# Antibody Fv variants against a DUF2218 domain-containing protein

The target is a DUF2218 domain-containing protein from Alphaproteobacteria.

Target sequence (residues cited without a prefix): MLKQTVTACGAKLACQVDWMGPKTGQMELDMPVSTSTVATAHASKYLQQLCKHWSHKFAVEFTAEHGRVPFSDTAEVTFAADANALHVTLSVAEPSQLERYETVVADHLKRFAFREELHITWNT

Starting Fv (heavy chain H: and light chain L:, each numbered sequentially): VH: QVQLVQSGAEVKKPGASVKVSCKAFGYTFTFYFIHWVRQAPGQGLEWVGWIDPEDGETNYAQKFQGRVTMTRDTSISTAYMELSRLRSDDTAVYYCARPTRIGKGLGIWGQGTMVTVSS VL: DIQMTQSPSSVSASVGDRVTIACRASESVSFDLNWYQQRPGKAPQLLIYAADILQSGVPSRFSGSGSGTDFTLTINSLQPEDFATYYCQQDFDAPFTFGGGTKLEIK

Computed backbone of the complex, before any changes:
Amino acid sequence: MLKQTVTACGAKLACQVDWMGPKTGQMELDMPVSTSTVATAHASKYLQQLCKHWSHKFAVEFTAEHGRVPFSDTAEVTFAADANALHVTLSVAEPSQLERYETVVADHLKRFAFREELHITWNT
Amino acid sequence: QVQLVQSGAEVKKPGASVKVSCKAFGYTFTFYFIHWVRQAPGQGLEWVGWIDPEDGETNYAQKFQGRVTMTRDTSISTAYMELSRLRSDDTAVYYCARPTRIGKGLGIWGQGTMVTVSS
Amino acid sequence: DIQMTQSPSSVSASVGDRVTIACRASESVSFDLNWYQQRPGKAPQLLIYAADILQSGVPSRFSGSGSGTDFTLTINSLQPEDFATYYCQQDFDAPFTFGGGTKLEIK
Repeated sequence: MLKQTVTACGAKLACQVDWMGPKTGQMELDMPVSTSTVATAHASKYLQQLCKHWSHKFAVEFTAEHGRVPFSDTAEVTFAADANALHVTLSVAEPSQLERYETVVADHLKRFAFREELHITWNT
Repeated sequence: QVQLVQSGAEVKKPGASVKVSCKAFGYTFTFYFIHWVRQAPGQGLEWVGWIDPEDGETNYAQKFQGRVTMTRDTSISTAYMELSRLRSDDTAVYYCARPTRIGKGLGIWGQGTMVTVSS
Repeated sequence: DIQMTQSPSSVSASVGDRVTIACRASESVSFDLNWYQQRPGKAPQLLIYAADILQSGVPSRFSGSGSGTDFTLTINSLQPEDFATYYCQQDFDAPFTFGGGTKLEIK
């Protein structure tokens, strides 16, 4: 069983965000998106460490291969890990806040990857 | 109303243990980490650790590793902090706290529990 | 561990004054910086999280700024209820350490 229990309401705060179902009147897919593909052999390790860390204050859901961190009602980051890379997708409703969240994600990711130099570039 | 209510004041001798309780009201207990923070008389705040009430996972400040044990009982929505091998500099008010909501700092605090260790 | 240093340790001011309080981290904490107010005999209360976002119900005379290692709490037009001790806290990396506090006293 993955570290996070998969019951919709058993996860920290994620139940309220993850279980909104099909959006009525809310177009989440229209939010500005920034992505990064971070080359590393340790993508799953960093994903799990970072998601576990952020569970102390965010409603995080994660597995060894996928993670979701809602920073606010209007900002979230998702992670997908494979053998060669960590795929990061950052969605932020306010474009003026996007660079701030990019910095937050990159700074935290580099903290956990202190034994290697990660190259993080964002494609907006 | 969301609130954390702690057990009453304790007086202990050096070498003893103390267990402070923190009962949660007004929300789903397993949805939020519980943090423990202490404050010695006239001093600042010191982070002790957190517990995830859902699975019981903990994280302790290095200073307390080996002496602190955080537990919970989800059936009564209560978190516990036990500190062993007490010494006089463990005299402090011990607070439990939880995050306010998504992405926020510690917005909900218990009233504090005074623990006095007299030699 | 990340050390948080507040300055000054105390400040005397009058109602209506503007006060700034500094918080410096020993290494970058990104934007992961919270401010708390503590009145004598009371539990701390969250004022600001994520460096500059006011907690719901906190008066707009409070503001926060900074990122990385250097942060500031500003109180504009002090009110009688603002005389308290203020703490910063980083929640970037455990242990989630606090600054030493700044006591704001009435002049």

Every structure and change in binding below comes from prediction, not from measurement.

## Design 1: L:F96->E

With L:F96->E, the Fv is predicted to bind far more weakly than the start. The original CDR-L3 ring rests against target H53 and H56, and the variant cannot be placed reliably. A charged carboxylate is probably a poor substitute for an aromatic face against these histidines.

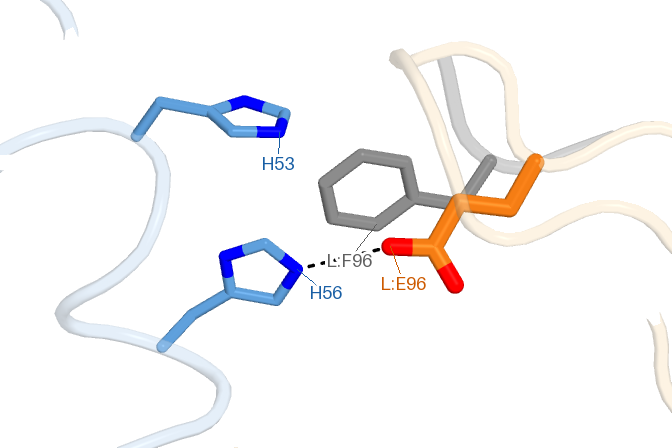
L:F96->E beside target H53 and H56, with the old side chain in gray, the new one in orange and target residues in blue. The close-ups each come from a single predicted structure, whose polar contacts are dashed; a bond that most other predictions lack is treated as absent in the text.

## Design 2: H:F33->D and L:F92->R

Together, H:F33->D and L:F92->R are strongly disfavored by the calculation. H:F33 normally covers S55 and H56, while L:F92 lies across D107, H108 and R111. The variant has no dependable binding mode. Lost aromatic packing is a likely cause, though the edits cannot be judged separately.

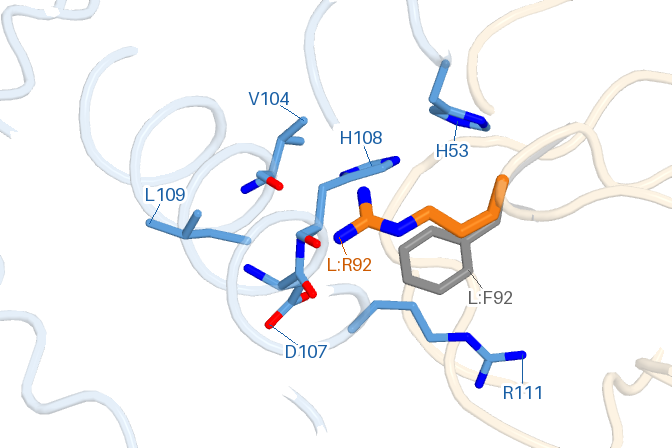
L:F92->R overlaid on the earlier pose, near target H53, D107, H108 and R111.

## Design 3: L:D91->E

Computed binding goes down with L:D91->E. This CDR-L3 aspartate fits against H56 and K57, forms a salt bridge with K57 and hydrogen-bonds to H56 through its backbone. The variant's placement is uncertain, but since glutamate keeps the charge, its extra length may be the problem.

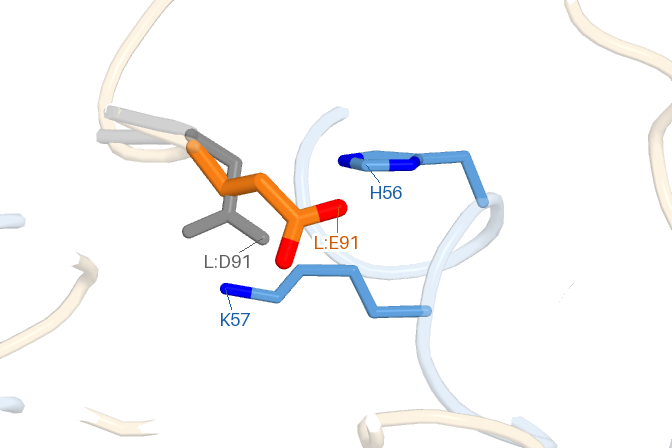
L:D91->E with target H56 and K57.

## Design 4: H:R101->Y

H:R101->Y leaves predicted binding about the same and is not kept. The CDR-H3 arginine only grazes K57, and the tyrosine only grazes D73, so neither seems to contribute much.

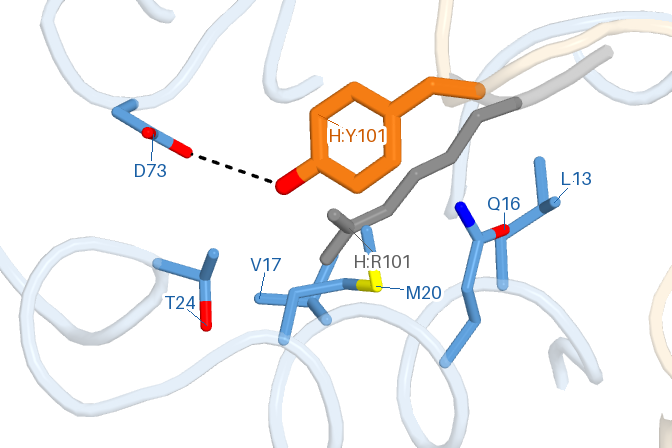
H:R101->Y with target L13, Q16, V17, M20, T24 and D73.

## Design 5: L:D91->L

L:D91->L comes out far behind in the prediction. Leucine branches like aspartate but cannot form the salt bridge to K57, and no convincing complex emerges. Its doing worse than glutamate suggests that charge matters here as well as fit.

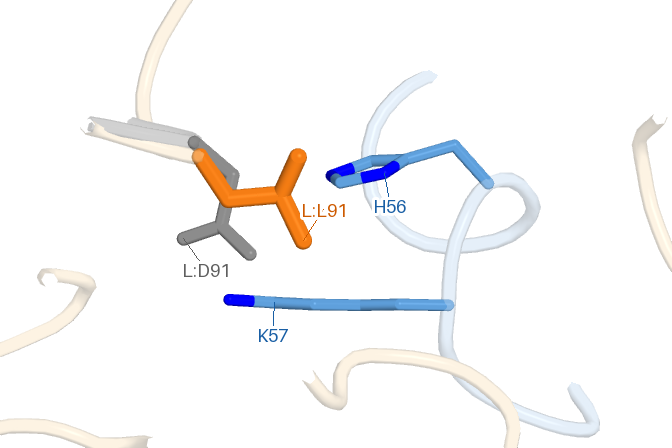
L:D91->L overlaid on the earlier pose, beside target H56 and K57.

## Design 6: L:D32->N

L:D32->N is expected to hurt badly. The CDR-L1 aspartate pairs with K57 and hydrogen-bonds to H108. Asparagine keeps the shape but removes the charge and turns an acceptor into a donor, which could upset either contact. The modelled complex is too uncertain to say which.

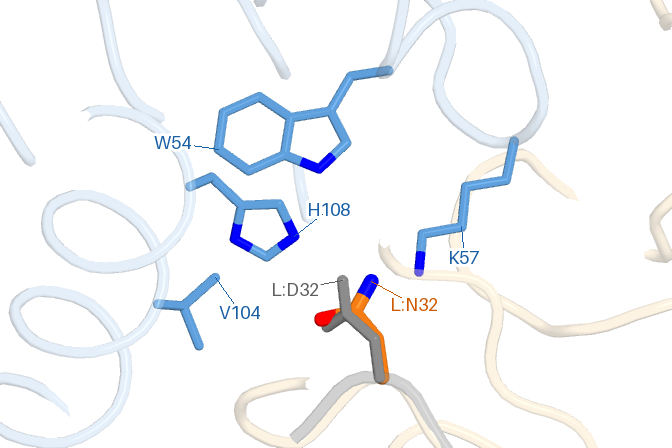
L:D32->N overlaid on the earlier pose, with target W54, K57, V104 and H108.

## Design 7: H:P99->L

With H:P99->L, the Fv is predicted to bind far more tightly, and this becomes the best design so far. The CDR-H3 proline hardly reaches H56 and K57, whereas leucine sits against K57. Elsewhere, H:F31 gains contact with L13 and A14, while L:D32 loses its salt bridge to K57 and L:D91 its close packing with H56 and K57.

The gain may come from covering the hydrocarbon stem of the target lysine, or from freeing the loop of proline's backbone constraint.

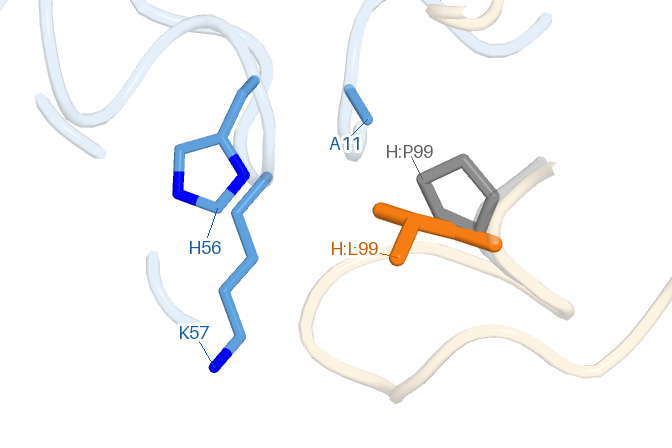
H:P99->L with target A11, H56 and K57.

## Design 8: H:F33->K and L:F96->W

Adding H:F33->K and L:F96->W to design 7 sends computed binding sharply down. Beforehand, H:F33 contacts K12, S55 and H56, and L:F96 contacts H53 and H56. Afterward, the Fv has no trustworthy placement. The new lysine might repel K12, or tryptophan might crowd the histidines, but neither edit is tested alone.

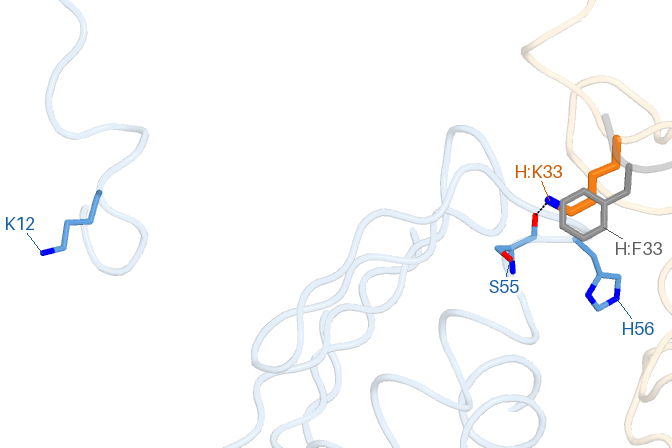
H:F33->K with target K12, S55 and H56.

## Design 9: L:F92->I

The calculation strongly disfavors L:F92->I. Isoleucine keeps the backbone hydrogen bond to H53 and still touches H108 and R111, but no longer lies against D107. Hydrophobicity alone seems insufficient: a broad, flat ring probably covers this helical surface better than a short, branched side chain.

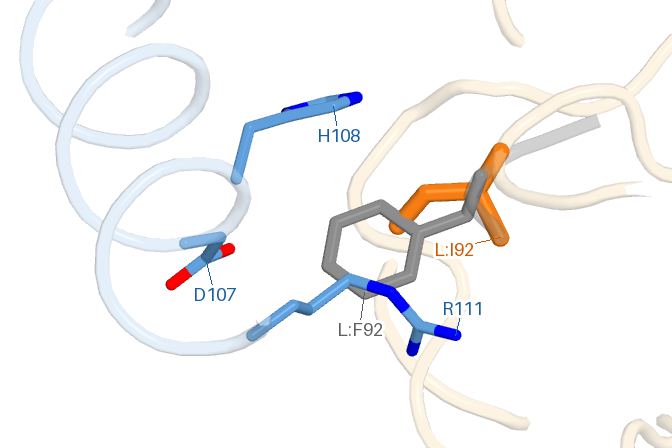
L:F92->I with target D107, H108 and R111.

## Design 10: H:D52->E and L:D93->P

The pair H:D52->E and L:D93->P comes out behind in the prediction. In CDR-H2, glutamate preserves the salt bridge to K12 and adds packing against it. In CDR-L3, proline stays against R111 but gives up the salt bridge. That loss is a plausible cause, although the pairing leaves each edit's share unknown.

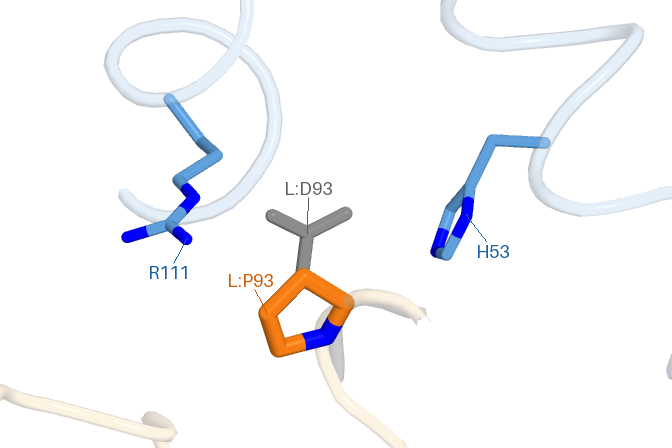
L:D93->P with target H53 and R111.

## Design 11: H:I102->S

H:I102->S is predicted to weaken binding. The CDR-H3 isoleucine leans on F58, in a target loop. Serine trades this for a hydrogen bond to the K57 backbone, and H:F31 loses L13 and A14. The new bond apparently does not repay the lost packing.

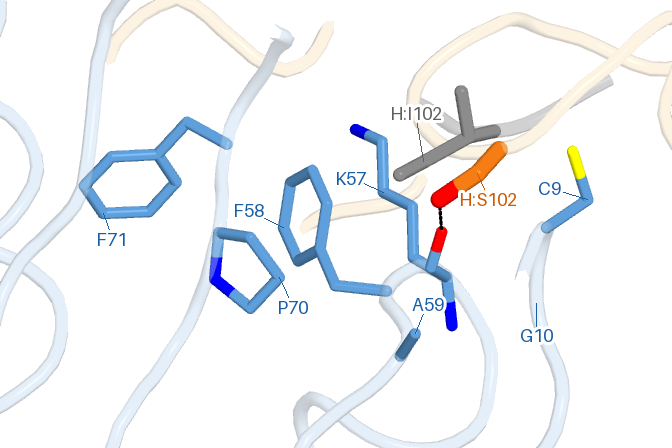
H:I102->S with target K57, F58, A59, P70 and F71.

## Design 12: H:I102->K

H:I102->K is favored by the calculation and joins H:P99->L in the best design so far. Lysine keeps the F58 contact, plausibly through its long hydrocarbon stem, which serine lacks. The Fv also shifts on the target, bringing L:D91 back against K57 and taking H:F31 off L13 and A14. Those H:F31 contacts therefore look dispensable, and the gain may reflect the new fit as a whole.

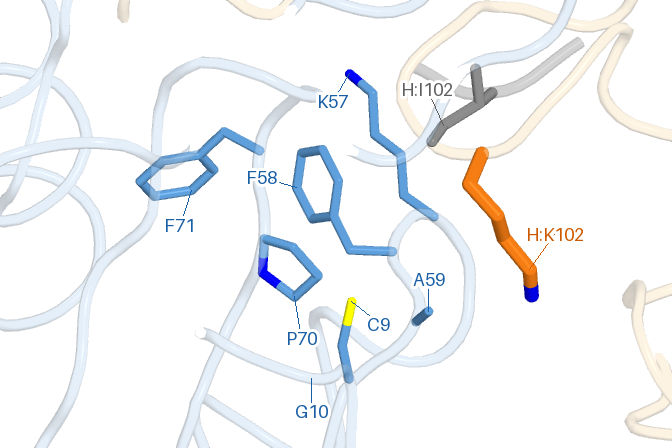
H:I102->K with target K57, F58, A59, P70 and F71.

## Design 13: H:K104->S and L:F31->Y

Computed binding goes up with H:K104->S and L:F31->Y, and both are carried into the best design so far. Serine, like the lysine it replaces, only brushes K57. The CDR-L1 tyrosine covers R100, T103 and V104 just as phenylalanine does, and L:D91 loses its packing against K57.

These contacts do not explain the gain. Removing a positive charge near K57 could help, as could the added hydroxyl, but neither edit can take the credit alone.

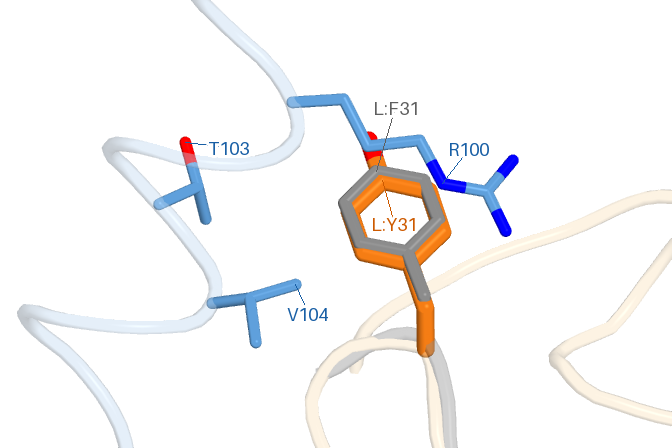
L:F31->Y with target R100, T103 and V104.

## Design 14: H:F33->L and H:K102->M

H:F33->L with H:K102->M falls far behind design 13 in the prediction. The Fv moves, with H:L33 keeping H56 but exchanging S55 for M1, including a backbone hydrogen bond. H:M102 meets D73 instead of F58, and L:F96 leaves H53.

New contacts also link H:F31 to K3, H:Y32 to target L2 and H:W50 to H56. Gripping the target's possibly flexible N-terminus seems poor compensation for the contacts given up.

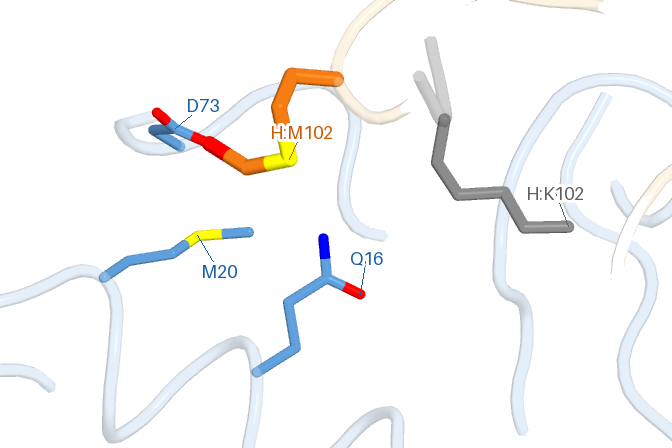
H:K102->M near target Q16, M20 and D73, with the earlier binder overlaid on the new pose.

## Design 15: H:D55->Y and L:D91->A

Combining H:D55->Y and L:D91->A is expected to hurt. In the best design so far, H:D55 forms a salt bridge with K52, and L:D91 with K57. The tyrosine finds no consistent partner, the alanine scarcely reaches K57, and L:F96 loses H53. Either missing charge pair could account for the decline.

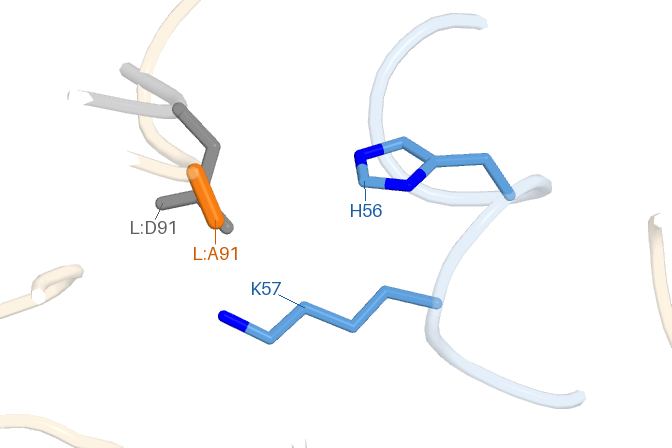
L:D91->A with target H56 and K57.

## Design 16: L:S30->D and L:A50->V

The variant with L:S30->D and L:A50->V is predicted to bind much more weakly. L:S30 normally hydrogen-bonds to D107, and the backbone of L:A50, in CDR-L2, bonds to R100. Aspartate could repel D107, and the bulkier valine could disturb the fit near R100. Without a reliable model of the variant, both remain guesses.

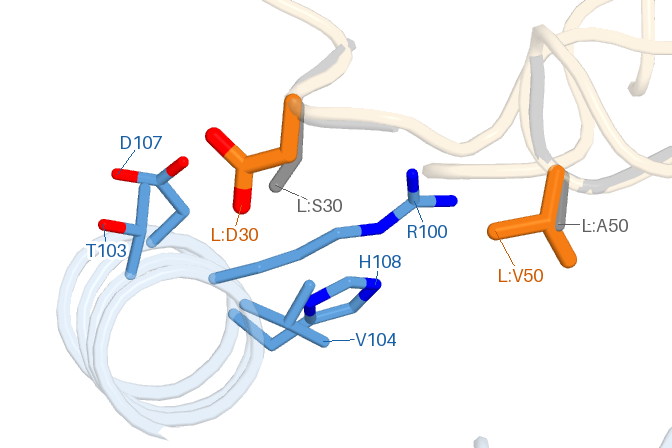
L:S30->D and L:A50->V overlaid on the earlier pose, with target R100, T103, V104, D107 and H108.

## Design 17: H:L99->Q

H:L99->Q comes out about level in the prediction, so leucine stays. Glutamine still lies against K57 and adds a hydrogen bond to its backbone. L:D32 regains its salt bridge to K57, while L:F96 loses H53. These changes may offset one another, and reaching K57 seems to matter more here than being hydrophobic.

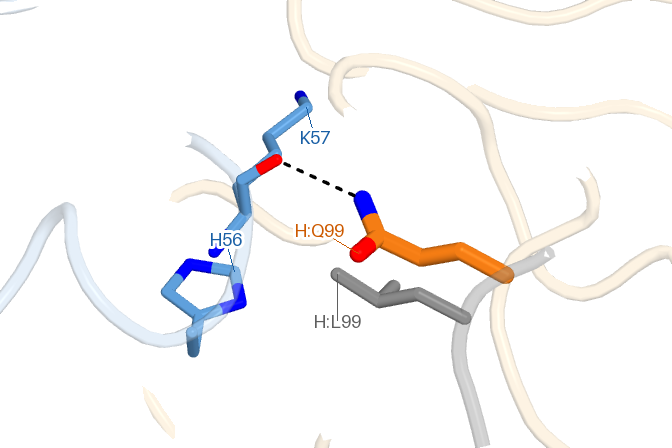
H:L99->Q with target H56 and K57.

## The final design: H:P99->L, H:I102->K, H:K104->S and L:F31->Y

Design 13 is the best overall. It is predicted to bind far more tightly than the start, and its interface is modelled with confidence.

Final Fv: VH: QVQLVQSGAEVKKPGASVKVSCKAFGYTFTFYFIHWVRQAPGQGLEWVGWIDPEDGETNYAQKFQGRVTMTRDTSISTAYMELSRLRSDDTAVYYCARLTRKGSGLGIWGQGTMVTVSS VL: DIQMTQSPSSVSASVGDRVTIACRASESVSYDLNWYQQRPGKAPQLLIYAADILQSGVPSRFSGSGSGTDFTLTINSLQPEDFATYYCQQDFDAPFTFGGGTKLEIK

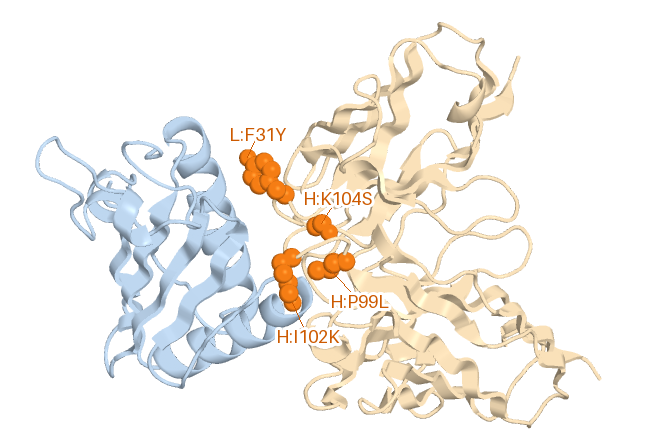
The final complex, with the target in pale blue, the binder in pale orange and side chains that differ from the start as orange spheres.

## What this target wants from a binder

The predictions favor aromatic rings against the target's helices: H:F33 over S55 and H56, L:F96 against H53 and H56, L:F92 across D107, H108 and R111, and L:Y31 over R100, T103 and V104. In CDR-H3, they favor enough reach to meet K57 and F58, supplied by leucine or glutamine at H:99 and, best of those tried, lysine at H:102.

Acidic side chains complement the target's basic ones. The clearest preferences are for aspartate at L:91, facing K57, and at L:32, bonded to H108. The final model also pairs H:D55 and H:E57 with K52, L:D52 with R100, and L:E27 and L:D93 with R111, though none of these is edited alone.

The predictions argue against replacing the interface rings with charged or aliphatic residues, neutralizing L:D32, lengthening or neutralizing L:D91, and shrinking H:102 to serine. More tentatively, they favor keeping L:30 and L:50 small and uncharged.